Side-chain recognition between a nanobody and a DUF4160 domain-containing protein

The site on this DUF4160 domain-containing protein posed a problem of mixed chemistry. Its strands offered isoleucine and methionine side chains and small glycines, while the adjoining loops were rich in charged and polar groups. A binder had to cover the nonpolar surface and also replace the hydrogen bonds that the polar groups would otherwise make with water. All structures and binding effects described here were computed, and none was measured.

Target sequence: MVSIFEKKDPRRNWRGYDFILRPGEFAEDPNKEIHIHVIGEKGSMKVRLNPPERDKSQETDLSLSEQRKIEKFIQENLTDIKQKIKKELTNRNIKTNRPF

Starting nanobody sequence: QVQLQESGGGLVQPGGSLRLSCAASGFDISNYWMGWFRQAPGKEREFVAASSYEFPLTNYADSVKGRFTISTDNAKNTVYLQMNSLNSGDTAVYYCAAQDIYALSRRRPKSYAYWGQGTQVTVSS

Computed backbone of the complex, before any changes:
């Protein structure tokens, strides 16, 4: 797993959440929709990026209020998050079939 | 073969303490959410505590916060639940459980893939 934000980035651990890429998911399935995992004490969620929206295929322990805050934060940082993901996948020689 | 085996249950007086153990085999607990659940007669199985080494994070049900402590010994592949200040409401069968570190719910029993057989805790008046 890979944290989206580097250790010295003030967004690292924003509101107690880690923003995680799992590069192996995209190596295993190049057609998988680009998403990230958000993990914190209050709960976890998986968020798609086009547009930023919780993946509702699984339940979460997070309140609706927390979900909306996380989605808003991701939207506000979306261009930078996408660039960081593209860099990480490129560095790992992982190609995806879905634009993002 | 994946196996979880609880031990340490028993009869205890109100205000007393017990320490439950859950020995895991067939997987490395450091890569999982490890949880404790309990079920009293006639009630649904309810969340007690969960721990992840990887993140690291712990979660507790409100009814046990400050009284119970989840911990792990990765060298022994074992999860513990230290239960203090026990009361009659804590009487139940206690289950150890494990799920994928990327599961989205820690509190829902059906999100957990592996379960132990349970150990009885009885708090006598």

Residues are numbered sequentially along each chain, without an antibody numbering scheme. At the start, the binder's CDR2 loop lay against the target's Met1 and Ile39 to Glu41, while CDR3 stretched from Met1 across to the loop running from Gln58 to Asp61. Each round altered the best design so far and was compared with it.

Round 1. Tyrosine was put in place of the binder's Ser111, a CDR3 residue with no lasting hold on the target. With this substitution, predicted binding went up. The tyrosine rested against the target's Glu59 and hydrogen-bonded to its backbone. The binder's Lys110 also gained a salt bridge to Glu59, although its Arg107 lost a backbone hydrogen bond to the target's Asp61. The longer side chain probably helped by reaching a loop that serine could not, and it was carried forward.

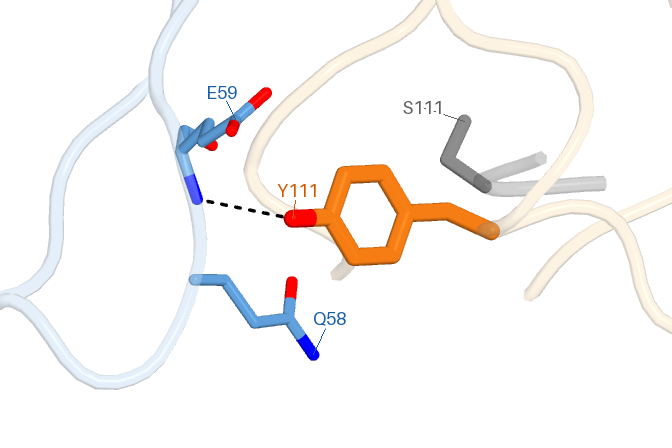
Tyrosine in place of Ser111 near the target's Gln58 and Glu59, with the old side chain gray, the new one orange and target residues blue. These views use one predicted model apiece and draw its polar contacts as dashes; the text follows the consensus of the predictions, so the two can differ.

Round 2. The binder's CDR3 received isoleucine in place of Leu104, glycine in place of Ser105, valine in place of Arg106 and tryptophan in place of Tyr111. On the target, Leu104 had touched Ser44, Met45, Lys46 and Gln58, Ser105 had hydrogen-bonded to Asp61, and Tyr111 had held Glu59. Arg106 had hydrogen-bonded to Gly40, Glu41, Ser44 and Asp61. When it came to this combination, predicted binding got far worse, and no reliable complex emerged. Removing so much polar chemistry was a plausible cause, but no single substitution could be blamed, and all were dropped.

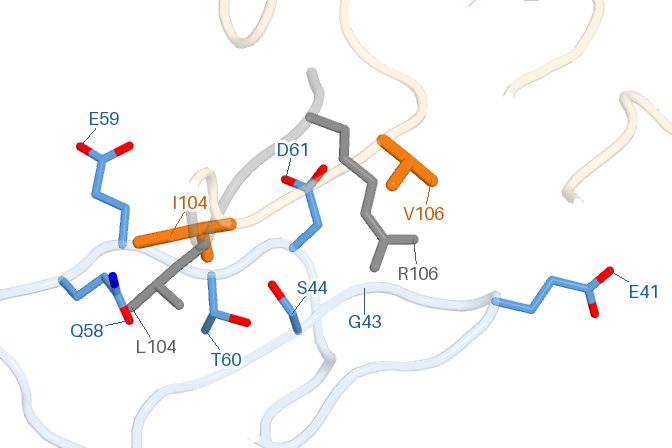
Isoleucine in place of Leu104 and valine in place of Arg106, with the target's Glu41, Ser44, Gln58 and Asp61.

Round 3. Valine was put in place of the binder's Leu57, which lay in CDR2 against the target's Gly40 and Glu41. Predicted binding under this substitution was impaired. Valine touched the same residues, so the contacts alone did not explain the loss; its shorter side chain may have covered them less closely. Leucine was kept.

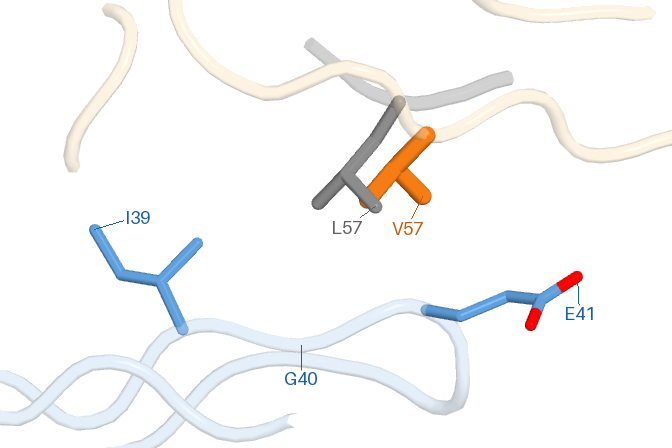
Valine in place of Leu57 beside the target's Ile39, Gly40 and Glu41.

Round 4. Leucine was put in place of the binder's Arg106. The arginine had lain against the target's Gly43 and hydrogen-bonded to Ser44 and the backbone of Gly40 and Glu41, while its own backbone bonded to Asp61. On the matter of this substitution, modelled binding suffered severely, and the binder could not be placed with confidence. Arginine's long side chain ends in a spread of hydrogen-bond donors, well suited to exposed backbone carbonyls. Leucine has no such donors, which probably explained the loss and may also have applied to the earlier valine. Arg106 stayed.

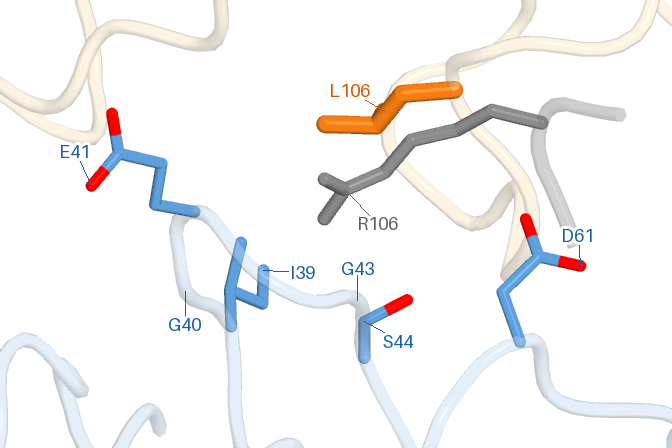
Leucine in place of Arg106, with the target's Gly40, Glu41, Gly43, Ser44 and Asp61.

Round 5. The binder took alanine in place of Tyr102, valine in place of Ser105, isoleucine in place of Arg106 and leucine in place of Arg108. Tyr102 had covered the target's Met1, Arg22, His37 and Ile39. Ser105 and Arg106 had made the bonds already described, and Arg108 had formed salt bridges with the target's Glu59 and Asp61 and bonded to the backbone of Thr60. With these substitutions, predicted binding went down sharply, leaving no credible arrangement of the chains. Losing Arg106 might have been enough, so little could be learned about the others. The set was discarded.

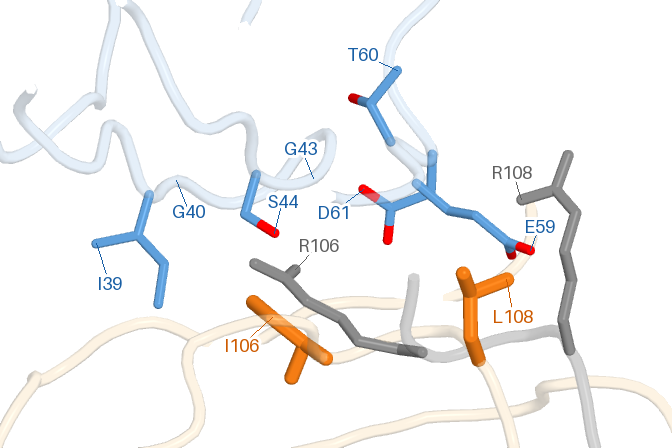
Isoleucine in place of Arg106 and leucine in place of Arg108, with the target's Gly40, Ser44, Glu59, Thr60 and Asp61.

Round 6. Threonine was put in place of the binder's Asp28, a CDR1 residue that made no steady contact. When it came to this substitution, computed binding stayed about where it was. Threonine also stood clear of the target, which probably explained why removing the charge mattered little. It was not adopted.

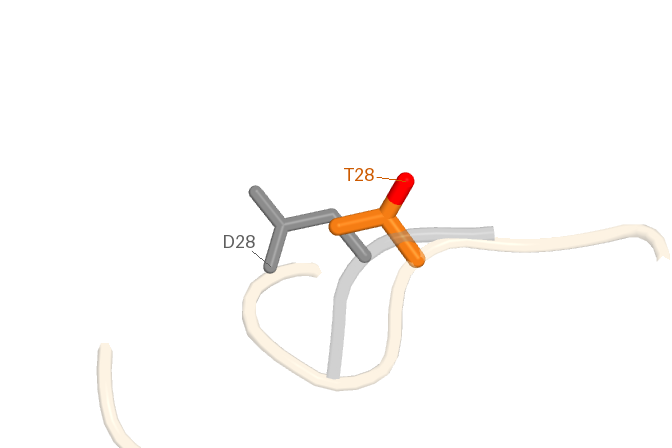
Threonine in place of Asp28, with no target residue close enough to be drawn.

Round 7. Leucine was put in place of the binder's Thr58, which only grazed the target's Glu41 from CDR2. Predicted binding under this substitution was greatly impaired, and no dependable complex was obtained. So faint a contact did not account for the result. Threonine favors extended backbone and may have helped to position its neighbors, Leu57 and Asn59. It was retained.

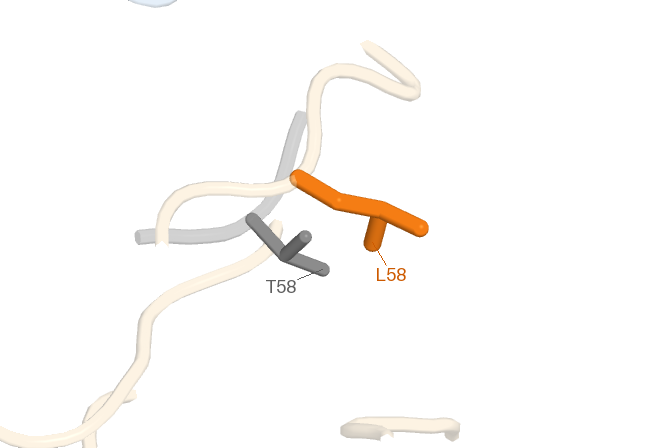
Leucine in place of Thr58, with no target residue near enough to appear.

Round 8. The binder received valine in place of Ile29, proline in place of Leu104, lysine in place of Arg108 and serine in place of Tyr111. Ile29 had lain away from the target, Leu104 against its Ser44 to Lys46 and Gln58, and Arg108 and Tyr111 against its acidic loop around Glu59. On the matter of these substitutions, predicted binding suffered. Pro104 touched the target's Ser44, Gln58 and Glu59 but gave up Met45 and Lys46. Lys108 kept the bonds to Glu59 and Thr60 but not the salt bridge to Asp61. Val29 and Ser111 made no lasting contact, while the binder's Arg107 regained its backbone bond to Asp61. The loss may have been shared among several weakened contacts, and the set was dropped.

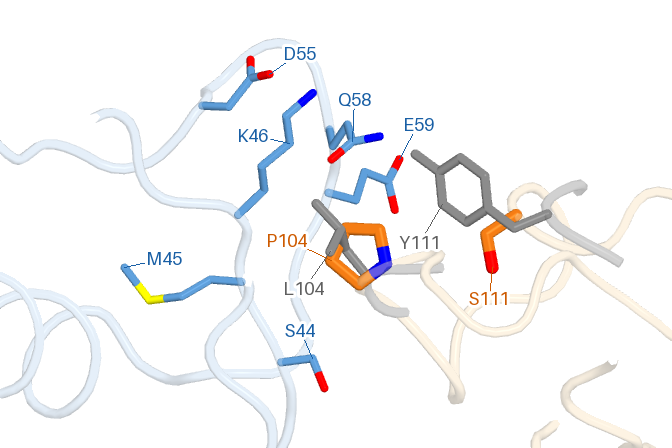
Proline in place of Leu104 and serine in place of Tyr111, with the target's Ser44, Met45, Lys46, Gln58 and Glu59.

Round 9. The binder took glutamine in place of Leu57, leucine in place of Tyr102, arginine in place of Ser105 and tryptophan in place of Tyr111. The old residues had met, respectively, the target's Gly40 and Glu41, the patch around Met1 and Ile39, Asp61, and Glu59. With these substitutions, predicted binding went down steeply, and the model settled on no trustworthy complex. Loss of the ring at 102 and added bulk at 105 were possible causes, but neither was isolated. Nothing was carried forward.

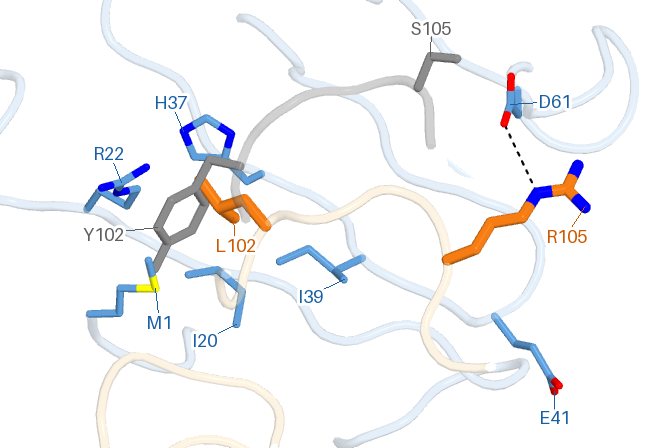
Leucine in place of Tyr102 and arginine in place of Ser105, with the target's Met1, Arg22, His37, Ile39 and Asp61.

Round 10. The binder received aspartate in place of Asn59, isoleucine in place of Leu104, threonine in place of Arg107 and phenylalanine in place of Tyr111. Asn59 had hydrogen-bonded to the backbone of the target's Glu41, and Leu104 had lain along the strand bearing Met45. Arg107 had touched the target's Asp61, and Tyr111 its Glu59. When it came to this group, modelled binding got much worse, with no convincing placement of the binder. Adding a negative charge and removing a positive one may both have been unfavorable beside acidic loops, though the effects could not be separated. The group was discarded.

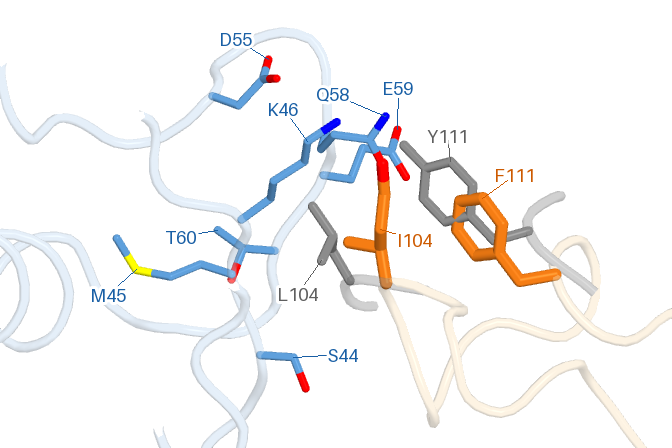
Isoleucine in place of Leu104 and phenylalanine in place of Tyr111, with the target's Ser44, Met45, Lys46, Gln58 and Glu59.

Round 11. Serine was put in place of the binder's Asn59, the CDR2 partner of the backbone of the target's Glu41. Predicted binding under this substitution was essentially preserved. Serine made a hydrogen bond to the same backbone, and the binder's Arg107 recovered its backbone bond to the target's Asp61. Either small, neutral polar side chain apparently sufficed, and asparagine remained.

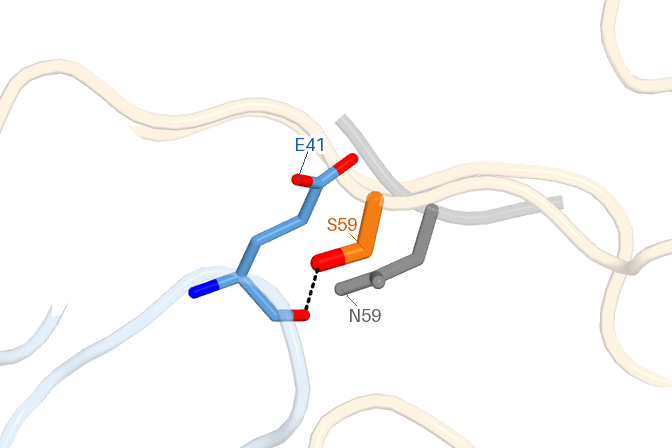
Serine in place of Asn59 beside the target's Glu41.

Round 12. The binder took phenylalanine in place of Tyr102, serine in place of Leu104, alanine in place of Ser105 and serine in place of Tyr111. On the target, Tyr102 had covered Met1, Arg22, His37 and Ile39, and Leu104 had touched Ser44 to Lys46 and Gln58. Ser105 had bonded to Asp61, and Tyr111 to Glu59. On the matter of these substitutions, predicted binding improved. Phe102 kept the tyrosine's partners and added Ile20, Ser104 touched Ser44 and hydrogen-bonded to Gln58, and Ala105 lay against Glu59 and Thr60. Ser111 lost touch with the target, while the binder's Arg107 again bonded to Asp61 through its backbone. A less polar ring at 102 and a polar group at 104 may each have suited their surroundings, but neither could be credited alone. All were carried forward, undoing the substitution of round 1.

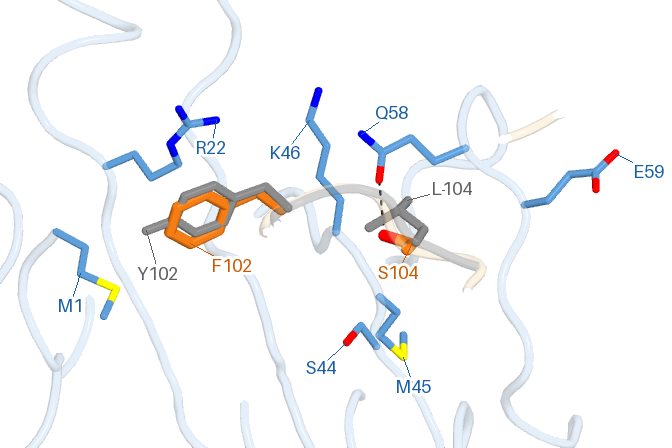
Serine in place of Leu104 and phenylalanine in place of Tyr102, with the target's Met1, Arg22, Ser44, Met45 and Gln58.

Round 13. Glutamine was put in place of the binder's Ser104, which had touched the target's Ser44 and hydrogen-bonded to Gln58. With this substitution, predicted binding went up greatly. Glutamine left those partners and lay against the target's Met45, Lys46 and Thr60. It hydrogen-bonded to Arg54 and the backbone of Lys46 and Asp55, and its own backbone bonded to Thr60. The binder's Ala105 lost contact with the target's Glu59. Glutamine probably succeeded by combining reach with an amide that both donates and accepts hydrogen bonds, a pairing that leucine, proline and serine lacked. It joined the best design so far.

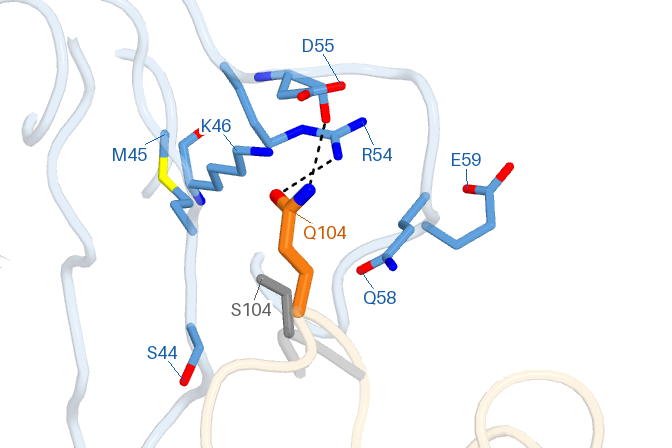
Glutamine in place of Ser104, with the target's Met45, Lys46, Arg54, Asp55 and Gln58.

Round 14. Lysine was put in place of the binder's Arg108, which by then only rested against the target's Glu59. When it came to this substitution, predicted binding stayed much where it was. Lysine kept that contact and added a salt bridge to the target's Asp61. Ion pairs exposed to water often contribute little, which may have been the case here. Arginine was kept.

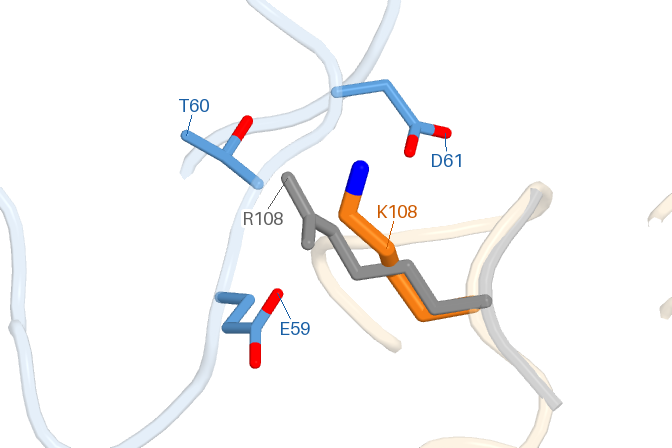
Lysine in place of Arg108 beside the target's Glu59, Thr60 and Asp61.

Round 15. The binder received methionine in place of Glu54, serine in place of Leu57, arginine in place of Gln104 and glycine in place of Arg108. The old residues had engaged, respectively, the target's Met1, Gly40 and Glu41, the region around Lys46 and Arg54, and Glu59. Computed binding under these substitutions was severely impaired, and the complex could not be modelled reliably. Arginine at 104 would have brought positive charge toward the target's Lys46 and Arg54, and serine shortened position 57, where valine had already fared worse. Either might have contributed, and the set was dropped.

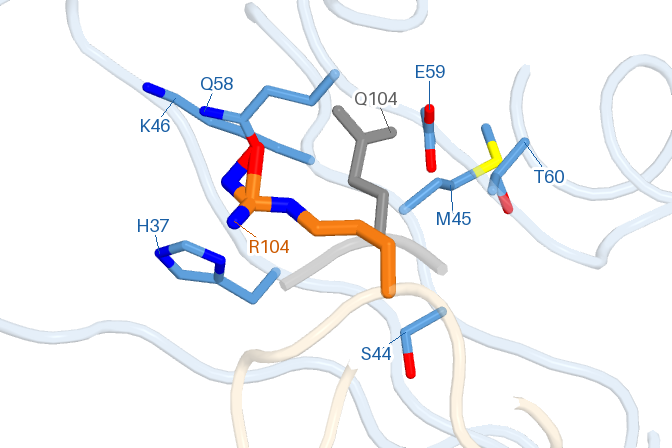
Arginine in place of Gln104, with the target's Ser44, Met45, Lys46, Gln58 and Thr60.

Round 16. Leucine was put in place of the binder's Ala105, which sat against the target's Thr60. On the matter of this substitution, predicted binding suffered badly. Leucine touched the target's Glu59, Thr60 and Asp61, and the binder's Phe55 newly reached the target's Asp18 and Ile20. However, the binder's Gln104 lost its hydrogen bonds to the target's Arg54 and Asp55, and its Asn59 touched the target's Glu41 without bonding to it. The extra bulk probably shifted the binder, trading well-aligned hydrogen bonds for looser contact. Alanine stayed.

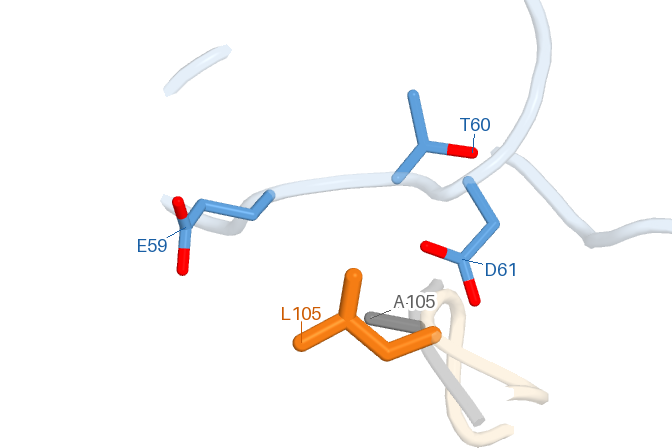
Leucine in place of Ala105 beside the target's Glu59, Thr60 and Asp61.

Round 17. Glutamine was put in place of the binder's Arg108, the neighbor of the target's Glu59. With this substitution, predicted binding more or less stayed put. Glutamine only brushed the target's Glu59 and Asp61. Together with the lysine result, this suggested that neither charge nor close contact at 108 mattered much in this design. The substitution was not adopted.

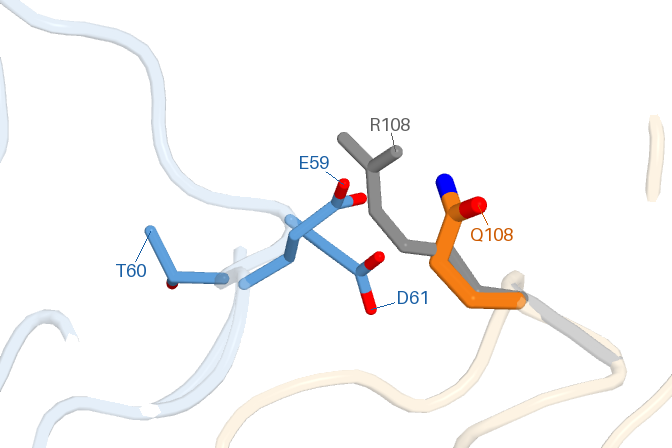
Glutamine in place of Arg108 near the target's Glu59, Thr60 and Asp61.

The best design overall was that of round 13, which differed from the start by Phe102, Gln104 and Ala105. Its interface was modelled with confidence, and it was predicted to bind far better than the starting nanobody.

Final nanobody sequence: QVQLQESGGGLVQPGGSLRLSCAASGFDISNYWMGWFRQAPGKEREFVAASSYEFPLTNYADSVKGRFTISTDNAKNTVYLQMNSLNSGDTAVYYCAAQDIFAQARRRPKSYAYWGQGTQVTVSS

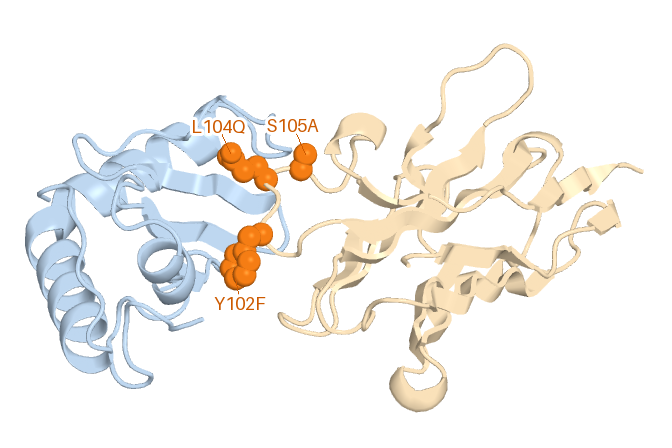
The whole final complex, with the target pale blue, the binder pale orange and the side chains that differ from the start as orange spheres.

The predictions favored a binder whose CDR3 carried most of the interface. The clearest preferences were glutamine at 104, bonding to the target's Lys46, Arg54 and Asp55, and arginine at 106, bonding to its Gly40, Glu41 and Ser44. Between them, a residue as small as alanine was favored at 105. An aromatic ring at 102 suited the target's patch of Met1, Ile20, His37 and Ile39, although that position was never varied alone. In CDR2, the predictions favored leucine at 57, threonine at 58 and a small, neutral hydrogen-bonding residue at 59. Binder positions 28 and 108 tolerated the single substitutions tried, and tyrosine at 111 helped early but proved dispensable. The changes to avoid were an aliphatic side chain at 106, bulk at 105, a shorter side chain at 57 and leucine at 58.